# Improving a Nanobody Against a Bacterial DUF721 Domain, One Mutation at a Time

The target is a DUF721 domain-containing protein from Bacteria, and the binder is a nanobody. Every structure and every binding effect described here was computed, and none was measured in a laboratory.

Target sequence, numbered sequentially: MKQLGEIIRATLKELGIEKPIQQYEALVVWPKVAGEKIAAVTEPRHIINGKLFIKVHNAAWRNELIFHRSELIRKMNQQIGRTVVREIILI

Starting nanobody, the first reference, also numbered sequentially: QVQLVETGGGLVQTGGSLRLSCKASGRTLGLLTMGWFRQAPGKERDFVAKIYVVVGVPTYADSVKGRFTISRDNASNMVYLLMNNLKPEDTAVYYCAASKIIPIGGGGLSVPDYWGQGTQVTVSS

In silico complex, binder last:
């Protein structure tokens, strides 16, 4: 089976957005890395120059996620297979 | 460029079950999420459930957790909402909704890019 990163890249290529293609991988993989609880209260919005912007709908989870950003970044880049996410910005 | 058509609504007794279907057609490869909202009479449209279509992760509103299950058949571009243990407060028009990886108007299911026409679900006492 193809790695998740290969599937994501193929999808983005078909959409004609190849130049920033690697950065959009983070938007697709976020719910898998974050898990159902966090995914339910968050929405990945966009990624710019390695900064992944995540809208958080719950103030308690926003405060909690601040302390988990480094681990989430590590897990996301592991899932993608390349260093794509450098920062997570909670909005 | 993406069309969403809901089916499966109807009348059901309290405690009963119903399965809604949503077929997506058009340029569906760019979708990030598909899901369901509902609108009861006199109320605003509320989130029910969504599924991230590539990775298959579902999320649910608190009011439906444990009773509703969202699933997707990638081969058919179908998303299903299985609604069990229905209550009168579940009565609403249910809308299929979808958001793109590159959003037209702001991203995610807080502002979906595409909507279906809706299907009525009525739960009798």
């Amino acid at each position: 089976m193809k790695q998740l990163g290969e599937i994501i890249r193929a999808t983005l290529k078909e959409l004609g957005i190849e130049k920033p293609i690697q950065q959009y991988e983070a938007l697709v993989v976020w719910p898998k890395v974050a898990g159902e609880k966090i995914a339910a209260v968050t929405e990945p919005r966009h990624i710019i120059n390695g900064k992944l912007f995540i809208k958080v709908h719950n103030a308690a989870w926003r405060n909690e996620l601040i302390f988990h950003r480094s681990e989430l970044i590590r897990k996301m880049n592991q899932q993608i297979g390349r260093t794509v996410v450098r920062e997570i910005i909670l909005i | 460029q993406v069309q969403l058509v809901e089916t499966g609504g109807g009348l059901v007794q309290t405690g009963g079950s119903l399965r809604l279907s949503c077929k997506a057609s058009g340029r569906t490869l760019g979708l990030l999420t598909m899901g369901w909202f509902r609108q009861a009479p006199g109320k605003e449209r509320d989130f029910v459930a969504k599924i991230y279509v590539v990775v298959g992760v579902p999320t649910y509103a608190d009011s439906v957790k444990g009773r509703f299950t969202i699933s997707r058949d990638n081969a058919s571009n179908m998303v299903y909402l299985l609604m069990n243990n229905l209550k009168p407060e579940d009565t609403a028009v249910y809308y299929c909704a979808a958001s793109k990886i590159i959003p037209i108007g702001g991203g995610g299911l807080s502002v979906p890019d595409y909507w279906g026409q809706g299907t009525q679900v009525t739960v009798s006492s």

## Design 1: G30N

The G30N variant was built from the reference. Toward the target, it was predicted to be neither stronger nor weaker, so the reference stayed as it was.

Binder position 30 is in CDR1. The original G30 only grazed the target's L15, and N30 made an equally light touch on the target's I17. Asparagine brought a polar side chain that could have formed a hydrogen bond, but none appeared in the model. A plausible reading is that this spot lay too far out on the edge of the interface for the new side chain to matter.

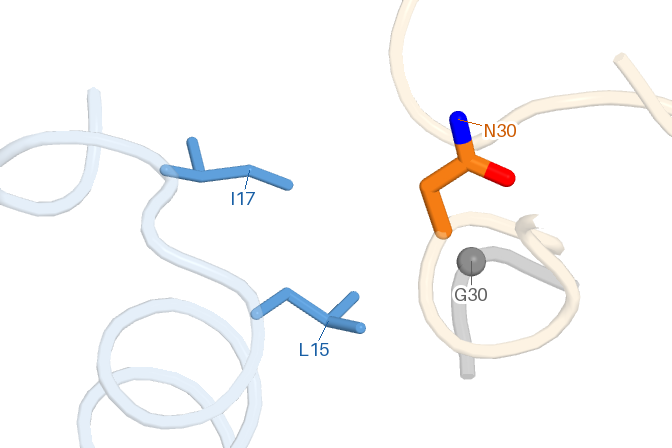
Close-up of G30N with the target's L15 and I17; the old side chain is gray, the new one orange and the target's residues blue. The close-ups each come from a single predicted structure, whose polar contacts are dashed; only those that persist from model to model count as bonds in the text.

## Design 2: Y52S

Relative to the reference, Y52S was predicted to be strongly detrimental to binding the target. The reference was kept.

Y52 sits in CDR2, where its ring packed against two target prolines, P31 on a helix and P44 on a strand. For S52, the model settled on no dependable placement, so its contacts cannot be read with any trust. Serine is small and polar, and it has no ring to cover the prolines. Losing that broad surface probably contributed to the drop.

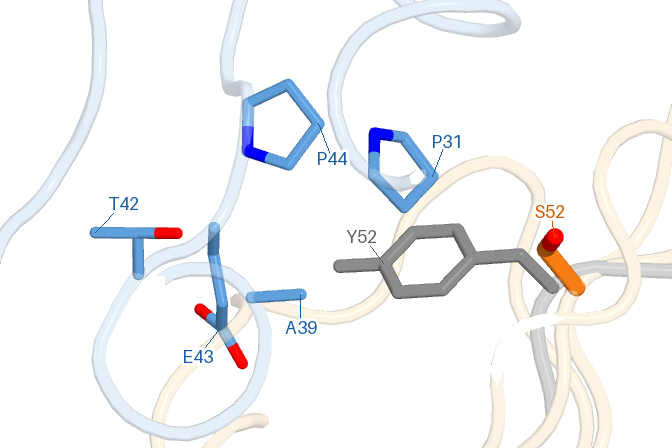
Close-up of Y52S, laid onto the reference's pose, with the target's P31, A39, T42, E43 and P44.

## Design 3: Y52D and V57Y

Per the model, Y52D and V57Y together probably lowered affinity for the target, and by a wide margin. The reference did not change.

Both positions are in CDR2. In the reference, Y52 packed on the target's P31 and P44, while V57 packed on the target's P31 and E36. The modelled placement of D52 and Y57 was too uncertain to say what replaced those contacts. Aspartate is small and charged, a poor substitute for an aromatic ring against proline, and that may explain part of the loss. Because the two mutations were made together, the share that belonged to V57Y is unknown.

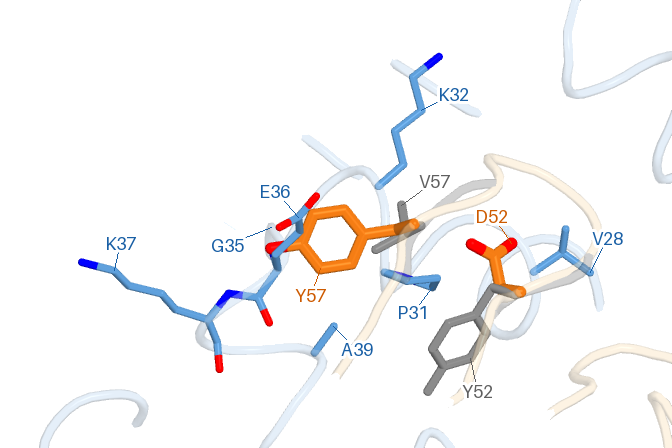
Close-up of Y52D and V57Y, laid onto the reference's pose, with the target's V28, P31, K32, G35, E36, K37 and A39.

## Design 4: Y52I

The Y52I variant was predicted to bind the target far less strongly than the reference, which therefore stayed in place.

This mutation kept a greasy side chain at CDR2 position 52 but removed the aromatic ring and its hydroxyl. The reference's Y52 covered the target's P31 and P44, whereas I52 could not be placed reliably against either. The prediction suggests that being hydrophobic was not enough here. Isoleucine is smaller than tyrosine and lacks its flat face, which may be why it fell short.

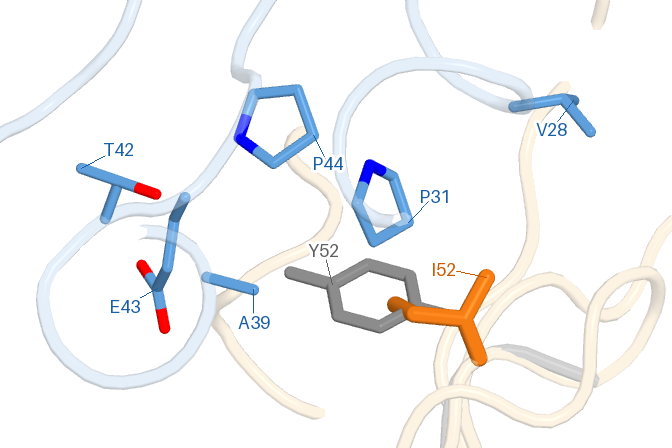
Close-up of Y52I, laid onto the reference's pose, with the target's V28, P31, A39, T42, E43 and P44.

## Design 5: Y52H

The Y52H change seemed to hurt, and the predicted loss was large. The reference was retained.

Histidine keeps an aromatic ring at position 52, but a smaller and more polar one than tyrosine's. The packing of Y52 on the target's P31 and P44 had no trustworthy counterpart in the model of H52. A ring alone was apparently not sufficient, and the smaller size and greater polarity of histidine are the likeliest reasons.

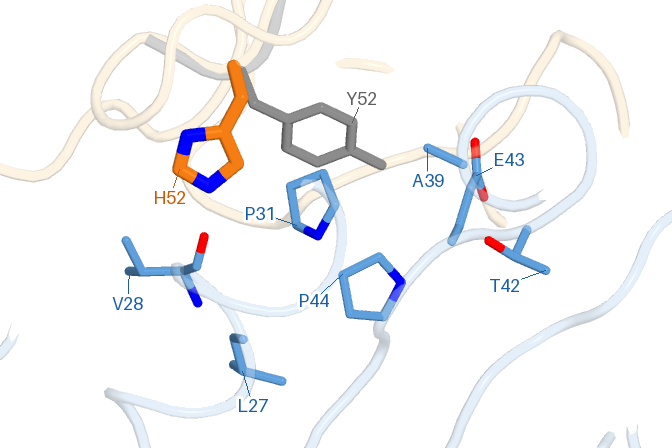
Close-up of Y52H, laid onto the reference's pose, with the target's L27, V28, P31, A39, T42, E43 and P44.

## Design 6: L29S and S99K

Relative to the reference, L29S and S99K together were predicted to favor complex formation with the target strongly. This double mutant became the new reference.

L29, in CDR1, had packed on the target's E14, and S29 held no steady contact. S99, in CDR3, had made no lasting contact, while K99 packed on the target's E43 and formed a salt bridge with it. The whole pose also shifted. The binder's K50 now made side-chain hydrogen bonds to the backbone of the target's A39 and T42, and T59 packed on the target's E36. In exchange, Y52 lost its packing on P44, and V55 lost its packing on L4 and P31.

The new pairing of opposite charges between K99 and E43 is a reasonable explanation for the gain. Even so, the two mutations arrived together, and their effects cannot be separated.

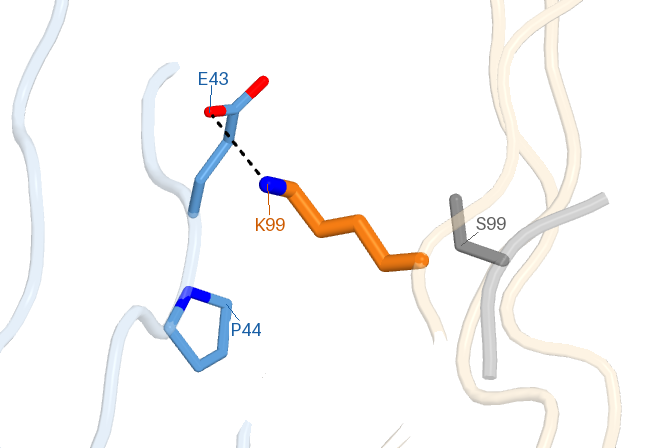
Close-up of S99K with the target's E43 and P44.

## Design 7: L32Q

The L32Q variant was built from the new reference. Toward the target, it was predicted to be much the weaker binder, and it was not carried forward.

L32 is in CDR1, where it packed on V28, a hydrophobic residue on a target helix. Q32 only brushed the target's L27 and P44. The pose moved as well: Y52, V55 and P58 gained packing on the target's P44, P31 and E36 respectively, but K50 lost both hydrogen bonds to the target's backbone, and T59 came away from E36. Placing a polar amide where a greasy side chain had met a greasy surface probably cost more than the new packing returned.

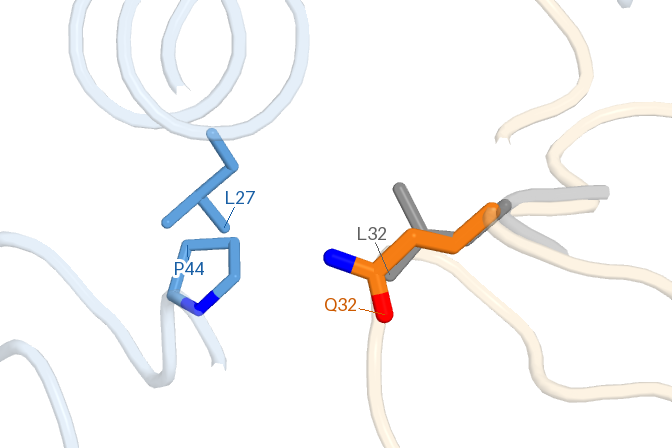
Close-up of L32Q, with the reference laid onto the new pose, and the target's L27 and P44.

## Design 8: G108D

G108D was likely, by prediction, severely detrimental to binding the target relative to the reference, which remained unchanged.

G108 lies in CDR3 and lightly touched the target's Q23, I47 and I48. D108 made only a faint contact with the target's R45, and no salt bridge formed despite the opposite charges. In the shifted pose, I101 and I102 gained packing on the target's V28 and Y24, while K50 again lost its hydrogen bonds to the backbone of A39 and T42, and T59 lost E36. The likely problem was a new charge without a firm partner, in a pose that also gave up polar contacts elsewhere.

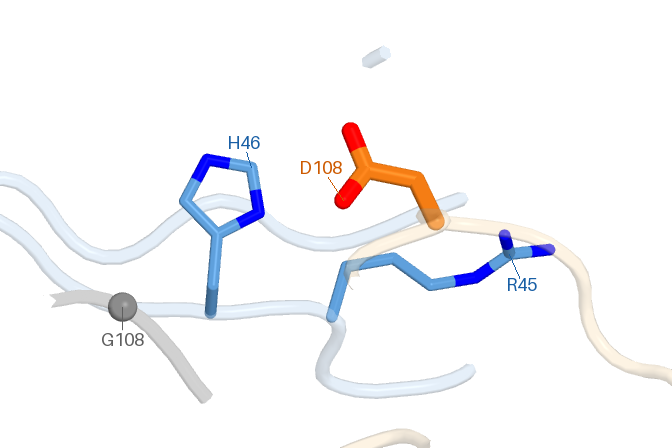
Close-up of G108D, with the reference laid onto the new pose, and the target's R45 and H46.

## Design 9: Y52F

Per the model, Y52F probably lowered affinity for the target, again by a large amount. The reference stood.

Phenylalanine is the closest relative of tyrosine, differing only by the missing hydroxyl. In the reference, Y52 packed on the target's P31, and F52 did the same, so the listed contacts do not explain the result. The comparison hints that the hydroxyl mattered, perhaps by suiting a partly polar setting, but no contact in the model confirms this.

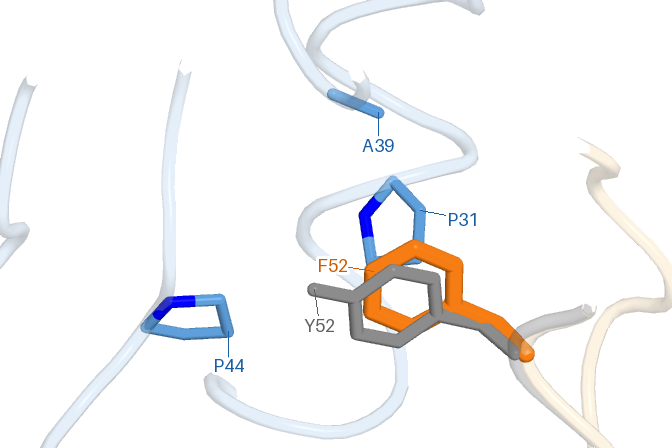
Close-up of Y52F, with the reference laid onto the new pose, and the target's P31, A39 and P44.

## Design 10: P112E

The P112E variant was predicted to bind the target more strongly than the reference, and it became the new reference.

Position 112 is near the end of CDR3, and neither P112 nor E112 held a steady contact with the target. The changes came from other binder residues. L32 packed on the target's L27, the side chain of S110 hydrogen-bonded to the backbone of R45, and the backbone of V111 hydrogen-bonded to R45. V111 gave up its packing on L27 and P44. Replacing proline, which is unusually rigid, may have let this stretch of CDR3 settle differently, though the contacts alone do not prove it.

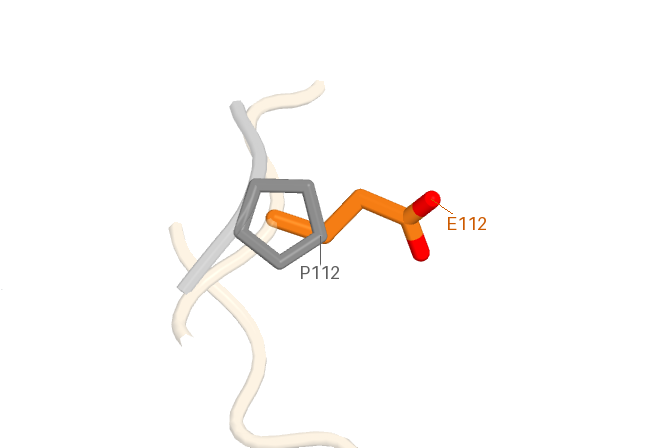
Close-up of P112E, with the earlier design laid onto the new pose; no target residue is close enough to be drawn.

## Design 11: Y52R

The Y52R change seemed to hurt, with a large predicted loss. The reference was unchanged.

Y52 had packed on the target's P31, and R52 barely reached it. L32 also lost its packing on the target's L27, and K50 lost its hydrogen bonds to the backbone of A39 and T42. Arginine is long enough to span a similar distance, but it carries a positive charge and found no acidic partner in the model, which probably left it poorly suited to the place of a ring beside proline.

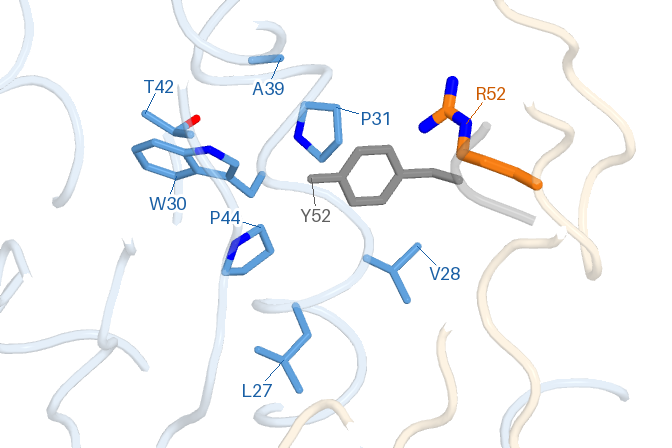
Close-up of Y52R with the target's L27, V28, W30, P31, A39, T42 and P44.

## Design 12: G108D

Relative to the reference, G108D was now predicted to favor complex formation with the target. It was carried forward as the new reference.

This was the same mutation as in design 8, but made in a binder that already contained E112. G108 had only skimmed the target's Q23, I47 and I48. D108 formed a salt bridge with K19, hydrogen bonds to Q23 and to the backbone of N49, and packing on I48. Nearby, I104 packed on I48, the backbone of G106 hydrogen-bonded to K19, and S110 hydrogen-bonded to H46. The losses were the hydrogen bond from S29 to E14, L32's packing on L27 and P103's packing on I17.

An acid paired with a lysine is a natural source of the gain. The contrast with design 8 suggests that the value of D108 depended on the loop and pose around it.

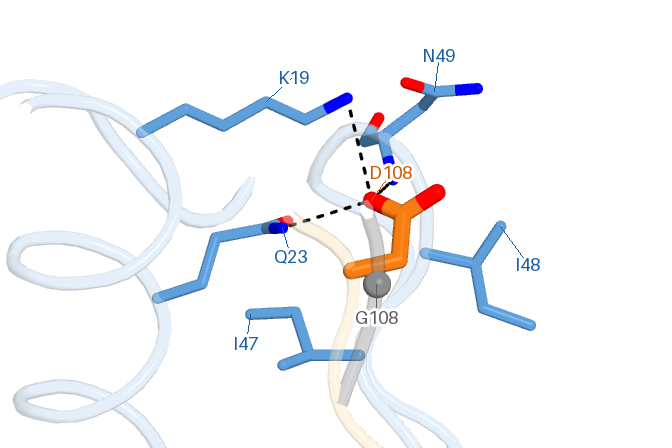
Close-up of G108D with the target's K19, Q23, I47, I48 and N49.

## Design 13: S110T

The S110T variant was built from the reference. Toward the target, it was predicted to be neither stronger nor weaker, and the reference was kept.

S110, in CDR3, used its side chain to hydrogen-bond to the backbone of the target's R45 and to H46. T110 preserved both bonds. Serine and threonine share a hydroxyl, and the extra methyl group of threonine added no listed contact, which fits the even result.

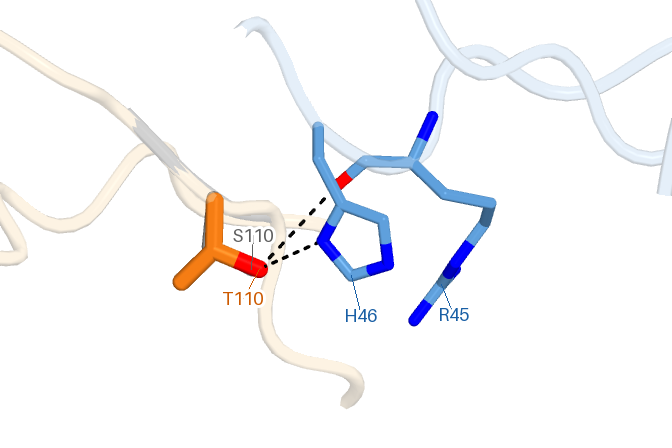
Close-up of S110T with the target's R45 and H46.

## Design 14: G106Y

G106Y was likely neutral for binding the target relative to the reference, according to the prediction. Nothing was carried forward.

G106, in CDR3, contacted the target's K19 through a hydrogen bond from its own backbone, and Y106 kept that bond. The large aromatic side chain made no listed contact of its own. Since the backbone did the work at this position, changing the side chain probably had little to alter.

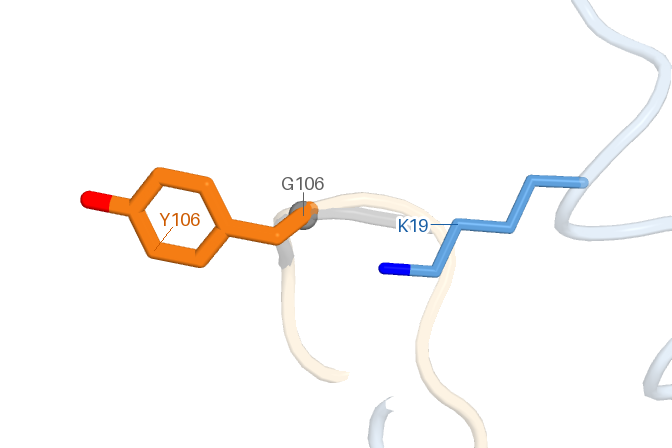
Close-up of G106Y with the target's K19.

## Design 15: L109T

Per the model, L109T probably lowered affinity for the target, a plain loss. The reference was retained.

L109, in CDR3, packed on the target's Q23, Y24, L27 and I47, and its backbone was hydrogen-bonded to that of I47. T109 kept the backbone pairing and the packing on Y24 and L27, but lost the packing on Q23 and I47. L32 regained contact with L27, which evidently did not compensate. Threonine is smaller and more polar than leucine, so it probably filled this greasy site less well.

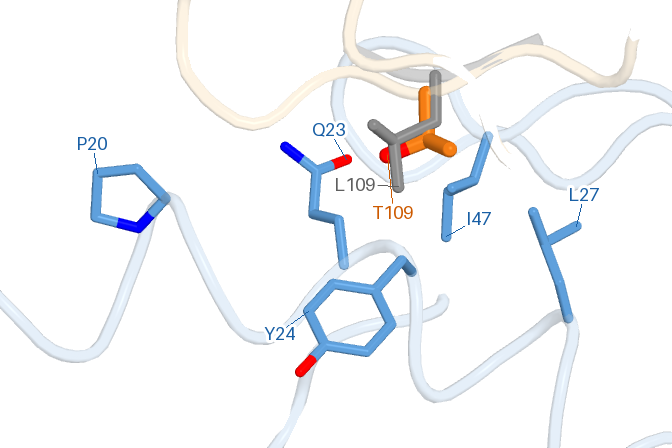
Close-up of L109T with the target's P20, Q23, Y24, L27 and I47.

## Design 16: I101F and G107L

The variant with I101F and G107L was predicted to bind the target far less strongly than the reference, which was kept.

Both positions are in CDR3. I101 had packed on the target's Y24 and L27, while F101 kept only Y24. L107 retained the backbone hydrogen bond to Q23 and added packing on K19 and P20. L32 also gained L27, but G106 lost its backbone hydrogen bond to K19, and D108 lost its salt bridge with K19. The broken charge pair may account for much of the drop, but the two mutations cannot be judged separately.

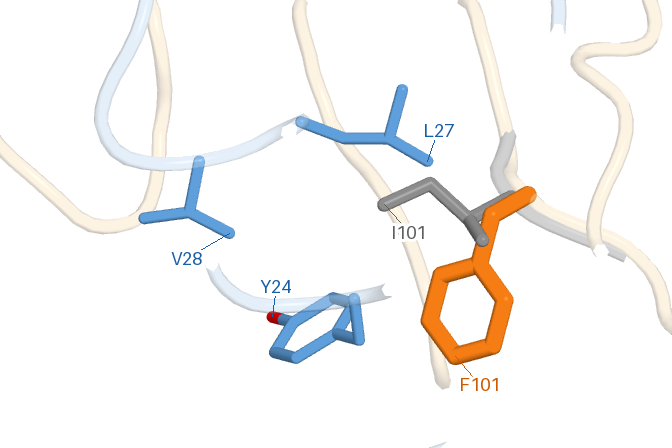
Close-up of I101F with the target's Y24, L27 and V28.

## The Final Design

The best design was the reference set by design 12, which carried L29S, S99K, P112E and G108D. It was predicted to bind far more strongly than the starting nanobody.

Final nanobody sequence: QVQLVETGGGLVQTGGSLRLSCKASGRTSGLLTMGWFRQAPGKERDFVAKIYVVVGVPTYADSVKGRFTISRDNASNMVYLLMNNLKPEDTAVYYCAAKKIIPIGGGDLSVEDYWGQGTQVTVSS

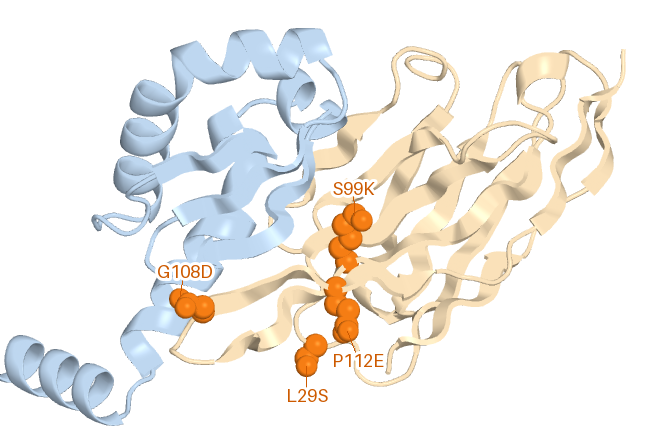
The whole final complex, with the target in pale blue, the binder in pale orange and the side chains that differ from the start as orange spheres.

## What This Target Wants from a Binder

The predictions favor a nanobody that joins a greasy center to well-placed charges. At the center, leucine at binder positions 32 and 109 and isoleucine at 101 met the target's Y24, L27 and V28. Polar replacements at 32 and 109 were predicted to weaken binding. The case for I101 is less certain, because it was changed only alongside G107.

Position 52 favored tyrosine over every alternative tried. Serine, isoleucine, histidine, phenylalanine and arginine each fared far worse alone, as did aspartate in a double mutant. Both the ring and its hydroxyl appear to matter beside P31, although the contacts do not fully show why.

Charge helped where it found a partner. The model paired K99 with the target's E43, though that gain came together with L29S, and D108 with K19, though only once E112 was present. A charge without a partner is best avoided, and a failed mutation may deserve another look after the surrounding loop changes.

At position 110, a small side chain with a hydroxyl sufficed, and serine and threonine were predicted to be equivalent. Positions 30 and 106 tolerated the changes tried, so they offer freedom but little predicted gain.